Our target is a type II toxin-antitoxin system PemK/MazF family toxin from Halobacteria.

Here is its sequence: MEAYARGDVVWHPAPFRDGGRPYIILSDDQHPFYGEEYMVAGVTTTGRDRAIELTPERWAEGGAPKRSWASPWYILTLKHATITDRLGQLTPTATDQIAQEITQLIGVDSR

And here is our starting nanobody, numbered straight along the chain: DVQLVESGGGLVQPGGSLRLSCAASGFTLGGFETSWFRQAPGKEREFIGAIRRNSDSPYYAVSEKGRFTISRDNSKNTLYLQMNSLRPEDTAVYYCAALRWDLDGDEWSLTRYWGQGTLVTVSS

Every structure and binding verdict you will meet comes from computation, not from experiment.

## Round 1: D102Q

We begin in the binder's CDR3 loop, where Asp102 forms a salt bridge with the target's Lys66. Carrying D102Q, the binder is predicted to attach less firmly. The glutamine only grazes the target's Pro65, and binder Trp108 loses contact with target Val43. Removing a negative charge near a lysine is the likely cost, and the starting sequence remains our working design.

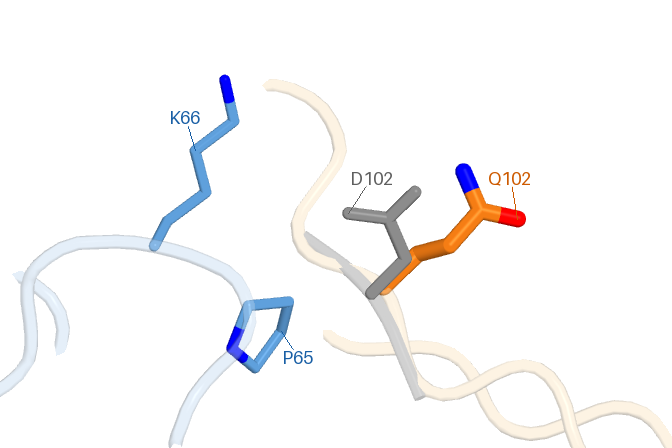
D102Q, with the old side chain in gray, the new one in orange, and target Pro65 and Lys66 in blue. Only one of the repeated predictions is pictured each time, with dashes for its possible hydrogen bonds; the discussion ignores those that don't recur across predictions.

## Round 2: D102Y

Take that same aspartate, paired with target Lys66, and make it tyrosine. Introducing D102Y sharply decreases the predicted affinity. No reliable binding arrangement emerges, so we have no contacts to inspect. Perhaps a bulky ring compounds the loss of charge.

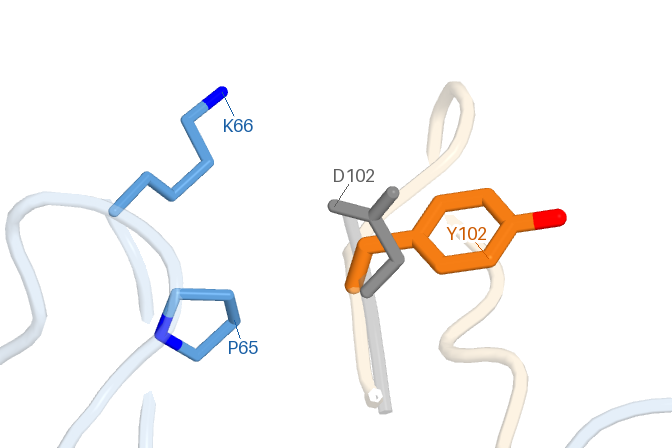
D102Y beside the target's Pro65 and Lys66.

## Round 3: Y59R/L103V

Now two swaps together. The binder's Tyr59, in CDR2, brushes target Glu61, while its Leu103, in CDR3, rests against target Thr45 and Lys66. What Y59R/L103V produces is essentially unaltered predicted binding, so we keep neither swap.

Arg59 still only brushes Glu61. Val103 retains the leucine's partners and adds a backbone hydrogen bond to Lys66, and binder Gly105 gains one to Thr45. But the binder's Asp102 loses its salt bridge, so gains and losses may cancel.

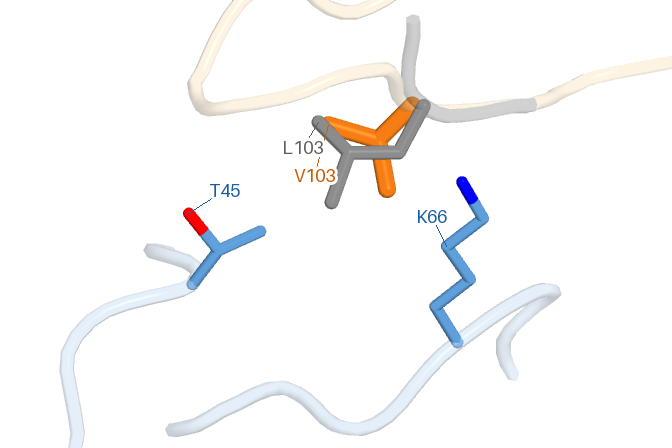
L103V with the target's Thr45 and Lys66.

## Round 4: G30S

Over in CDR1, the binder's Gly30 has no lasting contact with the target. Carrying G30S, the binder is expected to attach about as firmly as before. The serine finds no partner either, which probably explains the indifference. Glycine stays.

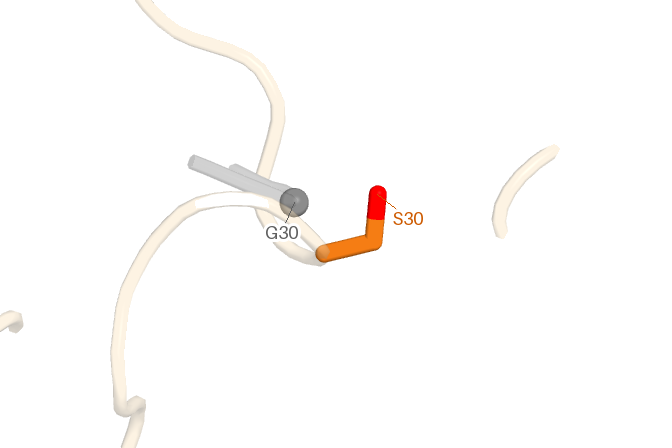
G30S, with no target residue near enough to draw.

## Round 5: D102E/L103A

Back in CDR3, we lengthen Asp102, the partner of target Lys66, and shorten Leu103, which lies against target Thr45 and Lys66. Introducing D102E/L103A increases the predicted affinity, and this becomes our working design.

Notice that the salt bridge is gone: Glu102 just grazes target Pro65, while Ala103 still meets Lys66. The gains lie further along the loop, where binder Gly105, Asp106 and Trp108 form hydrogen bonds to target Thr45, Thr46 and Val43, respectively. A smaller residue at 103 may let the loop settle while 102 preserves a useful charge, but we cannot credit either swap alone.

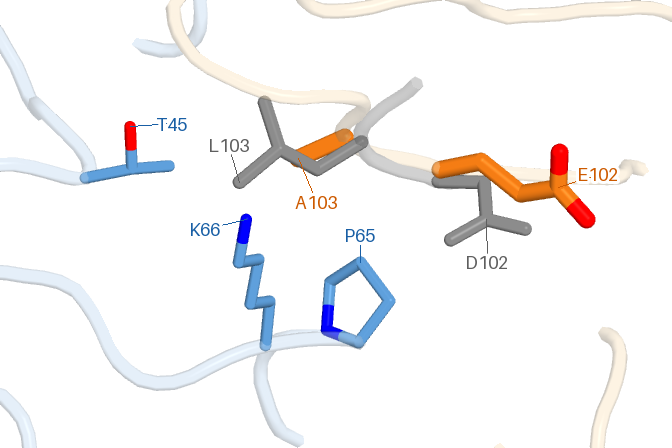
D102E/L103A near the target's Thr45, Pro65 and Lys66.

## Round 6: R53N

In CDR2, the binder's Arg53 hydrogen-bonds to the backbone of target Gly63 and Ala64 and leans on neighboring Pro65. What R53N produces is weaker predicted binding. The asparagine holds no steady contact, the binder shifts, and its Arg52 loses a salt bridge to target Glu61. Asparagine can donate hydrogen bonds too, but it probably lacks the reach. We keep arginine.

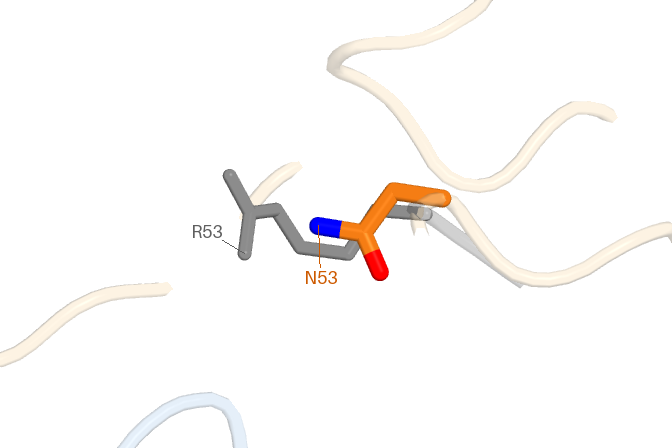
R53N, with the old binder laid onto the new pose and no target residue near enough to draw.

## Round 7: L99Y

The binder's Leu99, in CDR3, makes only glancing contact with target Asp85 and Leu87. Carrying L99Y, the binder is predicted to attach far less firmly. It can no longer be placed on the target with confidence, so the reason is uncertain. There may be no room for tyrosine, or the leucine may help shape its own loop.

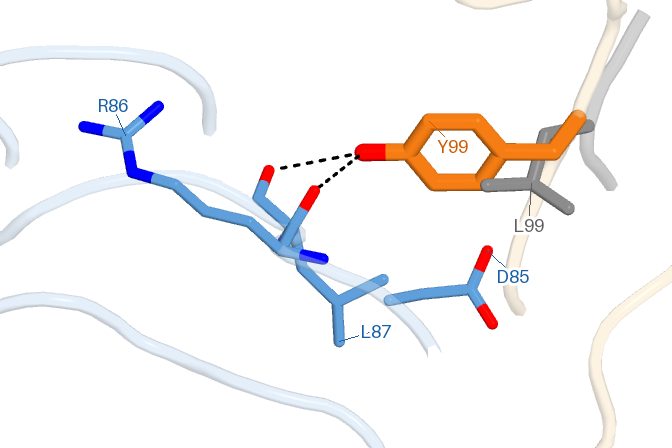
L99Y beside the target's Asp85, Arg86 and Leu87.

## Round 8: L110R

Further along CDR3, Leu110 nestles against the target's Trp11, Asp85 and Leu87. Introducing L110R greatly decreases the computed affinity, and we get no trustworthy complex. You might imagine arginine pairing with Asp85, but Trp11 and Leu87 offer a greasy surface, where burying a charge is probably expensive.

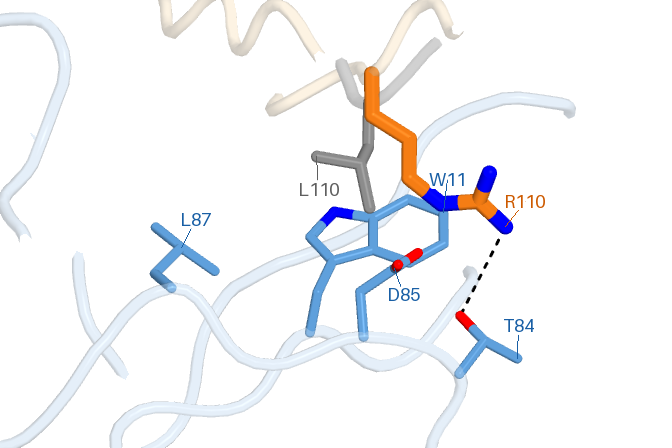
L110R among the target's Trp11, Thr84, Asp85 and Leu87.

## Round 9: E33Y

The binder's Glu33, in CDR1, only skims target Arg86. What E33Y produces is much weaker modelled binding. The tyrosine finds no steady partner, and binder Arg53 loses its hydrogen bonds to the target backbone, although binder Asp106 gains a salt bridge with target Arg21.

The glutamate's faint contact hardly explains so large a drop. It may help indirectly, by balancing nearby positive charges or positioning CDR2, and we leave it in place.

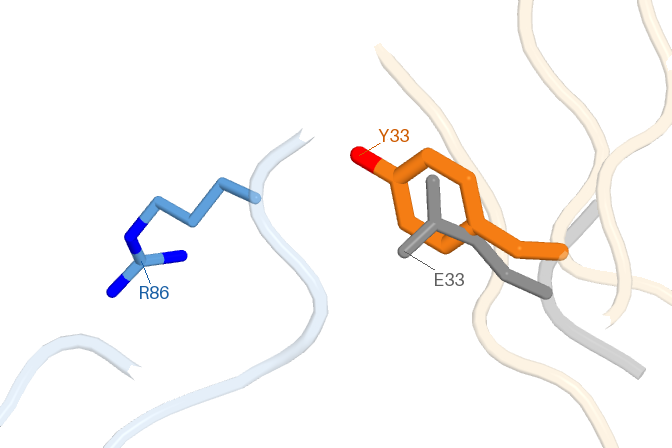
E33Y near the target's Arg86.

## Round 10: R53N/D106H

Here we again replace binder Arg53, which holds the target's Gly63 to Pro65 stretch, and also change Asp106 in CDR3, which hydrogen-bonds to target Thr46. Carrying R53N/D106H, the binder is expected to attach less firmly.

Asn53 again has no lasting partner, His106 merely brushes Thr46, and binder Leu110 comes away from target Leu87. Since R53N is a setback by itself, we cannot say what the histidine contributes. Neither swap goes forward.

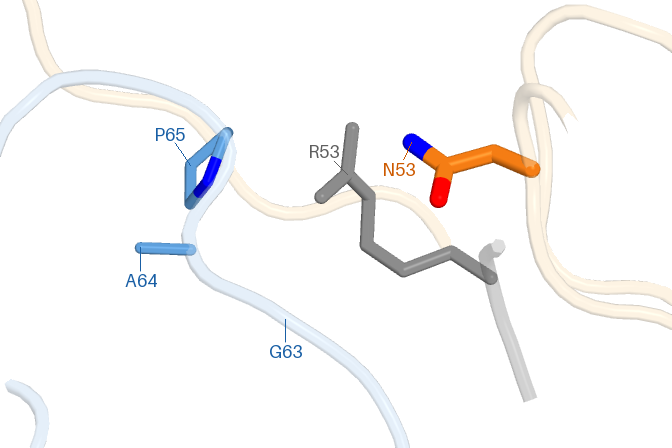
R53N with the target's Gly63, Ala64 and Pro65.

## Round 11: W108R

Trp108, in the binder's CDR3, sits among the target's Trp11, Arg21, Pro22, Val43, Thr44, Thr45, Pro65 and Ser68, and hydrogen-bonds to the Val43 backbone. Introducing W108R decreases the predicted affinity severely. There is no dependable structure to examine, but a flexible, charged side chain is presumably a poor substitute for a broad, flat ring in this partly nonpolar pocket.

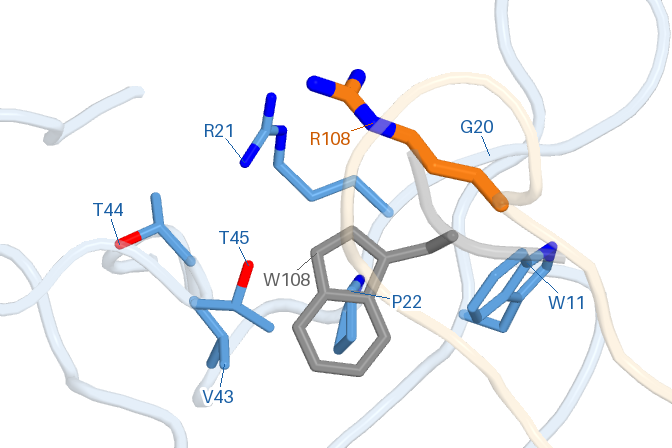
W108R amid the target's Trp11, Gly20, Arg21, Pro22, Val43, Thr44 and Thr45.

## Round 12: E102T/W108F

Now that same tryptophan becomes phenylalanine, while binder Glu102, which grazes target Pro65, becomes threonine. What E102T/W108F produces is weaker predicted binding, so our working design stands.

Thr102 grazes Pro65 just as before. Phe108 keeps much of the pocket, but loses target Arg21, Pro65 and Ser68, along with the hydrogen bond to Val43. That fits a smaller ring with no hydrogen-bond donor, though the missing charge at 102 could share the blame.

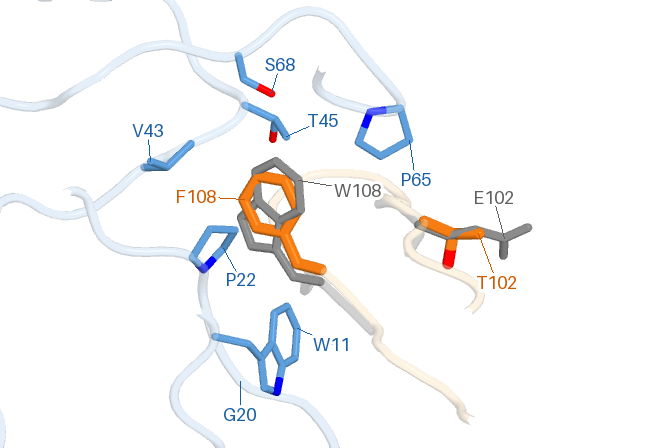
E102T/W108F with target residues including Trp11, Pro22, Val43, Thr45 and Pro65.

## Round 13: R52F

In CDR2, the binder's Arg52 forms a salt bridge with target Glu61 and hydrogen-bonds to the backbone of target Arg86, close to that residue's own positive charge. Carrying R52F, the binder is predicted to attach far more firmly, and we add this swap to the working design.

Phe52 lies against the target's Glu61, Arg86, Leu87 and Gly88. Binder Ser55 gains a hydrogen bond to Glu61, and binder Leu99 settles onto target Asp85, although some other CDR3 contacts lapse. The likely lesson is that a well-seated ring, with no repulsion from Arg86, is worth more here than the salt bridge.

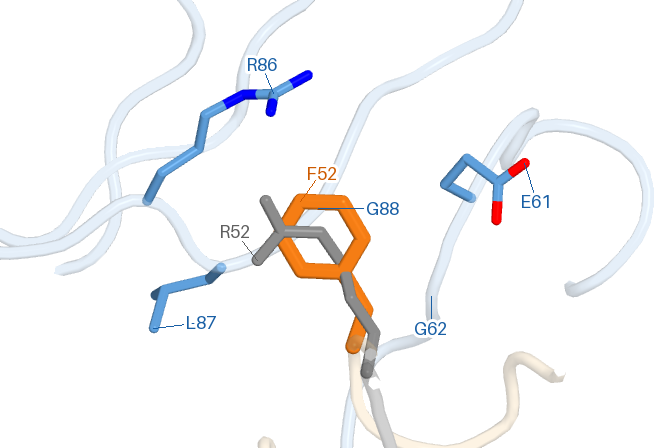
R52F with the target's Glu61, Gly62, Arg86, Leu87 and Gly88.

## Round 14: S55D

Stay in CDR2 and consider Ser55, with its hydrogen bond to target Glu61. Introducing S55D strongly decreases the computed affinity. The aspartate has no steady contact, and binder Arg53 no longer rests against target Gly63. We have traded a hydrogen-bond donor for a negative charge that Glu61 probably repels, so serine stays.

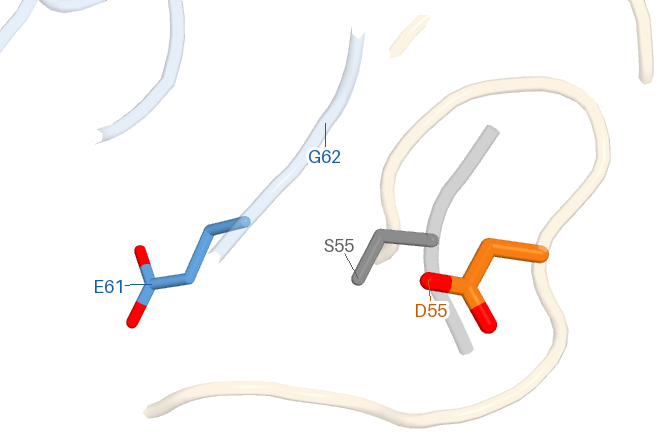
S55D beside the target's Glu61 and Gly62.

## Round 15: F52H

What about a different ring in place of binder Phe52, which spans target Glu61 and the Arg86 to Gly88 strand? What F52H produces is much weaker predicted binding.

Histidine keeps Glu61 and hydrogen-bonds to the backbone of target Gly62, but leaves that strand. The hydrogen bonds from binder Ser55 to Glu61 and from binder Arg53 to target Ala64 also disappear. Apparently being aromatic is not enough, and this surface prefers the larger, less polar phenylalanine.

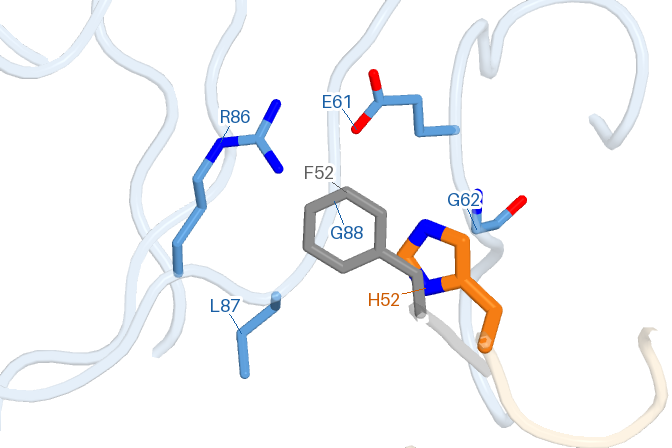
F52H near the target's Glu61, Gly62, Arg86, Leu87 and Gly88.

## Round 16: Y59F/R112H

In the working design, the binder's Tyr59 rests on target Arg86, and its Arg112, in CDR3, forms a salt bridge with target Asp85. Carrying Y59F/R112H, the binder is expected to attach with about equal firmness.

Phe59 now meets target Glu61, while His112 lies against Asp85 and hydrogen-bonds to it. The binder's framework gains contacts with target Arg86 and Glu2, but its Arg53 loses the bond to target Ala64. These trades seem to balance, and we keep neither swap.

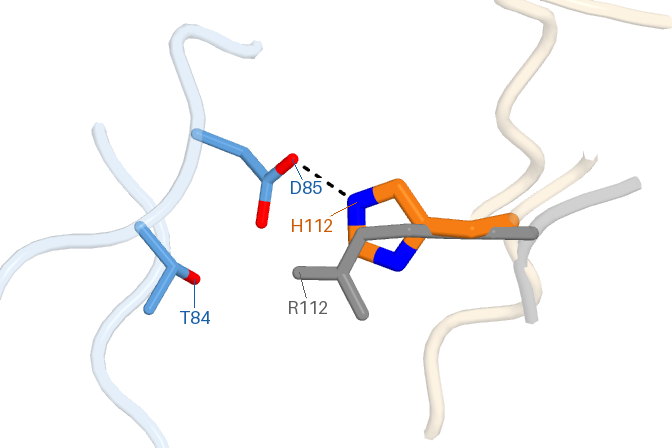
R112H beside the target's Thr84 and Asp85.

## What this target wants

Our best design carries R52F/D102E/L103A. Its interface is confidently modelled, and it is predicted to bind far better than the starting nanobody.

Here is its sequence: DVQLVESGGGLVQPGGSLRLSCAASGFTLGGFETSWFRQAPGKEREFIGAIFRNSDSPYYAVSEKGRFTISRDNSKNTLYLQMNSLRPEDTAVYYCAALRWEADGDEWSLTRYWGQGTLVTVSS

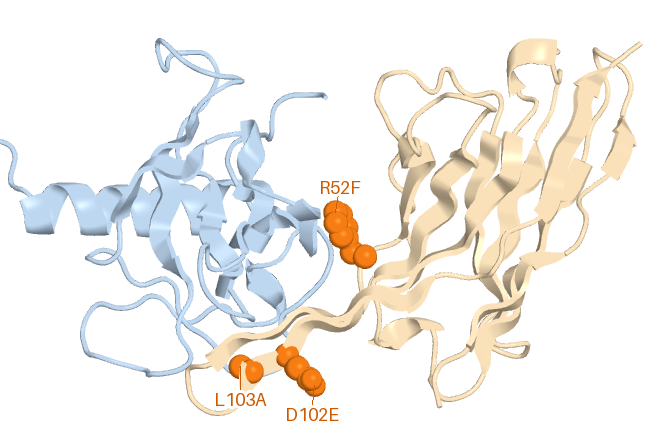
The final complex, with the target in pale blue, the binder in pale orange, and the side chains changed from the start as orange spheres.

So what do the predictions favor? In the binder's CDR2, they favor a nonpolar ring at 52 against the target's Arg86 to Gly88 strand, a long arginine at 53 reaching the backbone of target Gly63 and Ala64, and a small donor at 55 facing target Glu61.

In CDR3, they favor tryptophan at 108, filling the pocket around target Trp11, Pro22 and Val43, with leucines at 99 and 110. They also favor glutamate at 102 together with alanine at 103. Binder Trp101 lies across target Pro22, Trp59, Ala64, Pro65 and Leu87, though no round tests it. Binder Asp106 pairs with target Arg21, and position 112 supplies a partner for target Asp85, a role histidine may also fill.

Finally, the predictions argue against arginine at binder positions 108 and 110, an acid at 55, histidine at 52, a short side chain at 53, and tyrosine at 33, 99 or 102. And be careful with residues like the binder's Glu33 and Leu99: a side chain that hardly meets the target can still be costly to replace.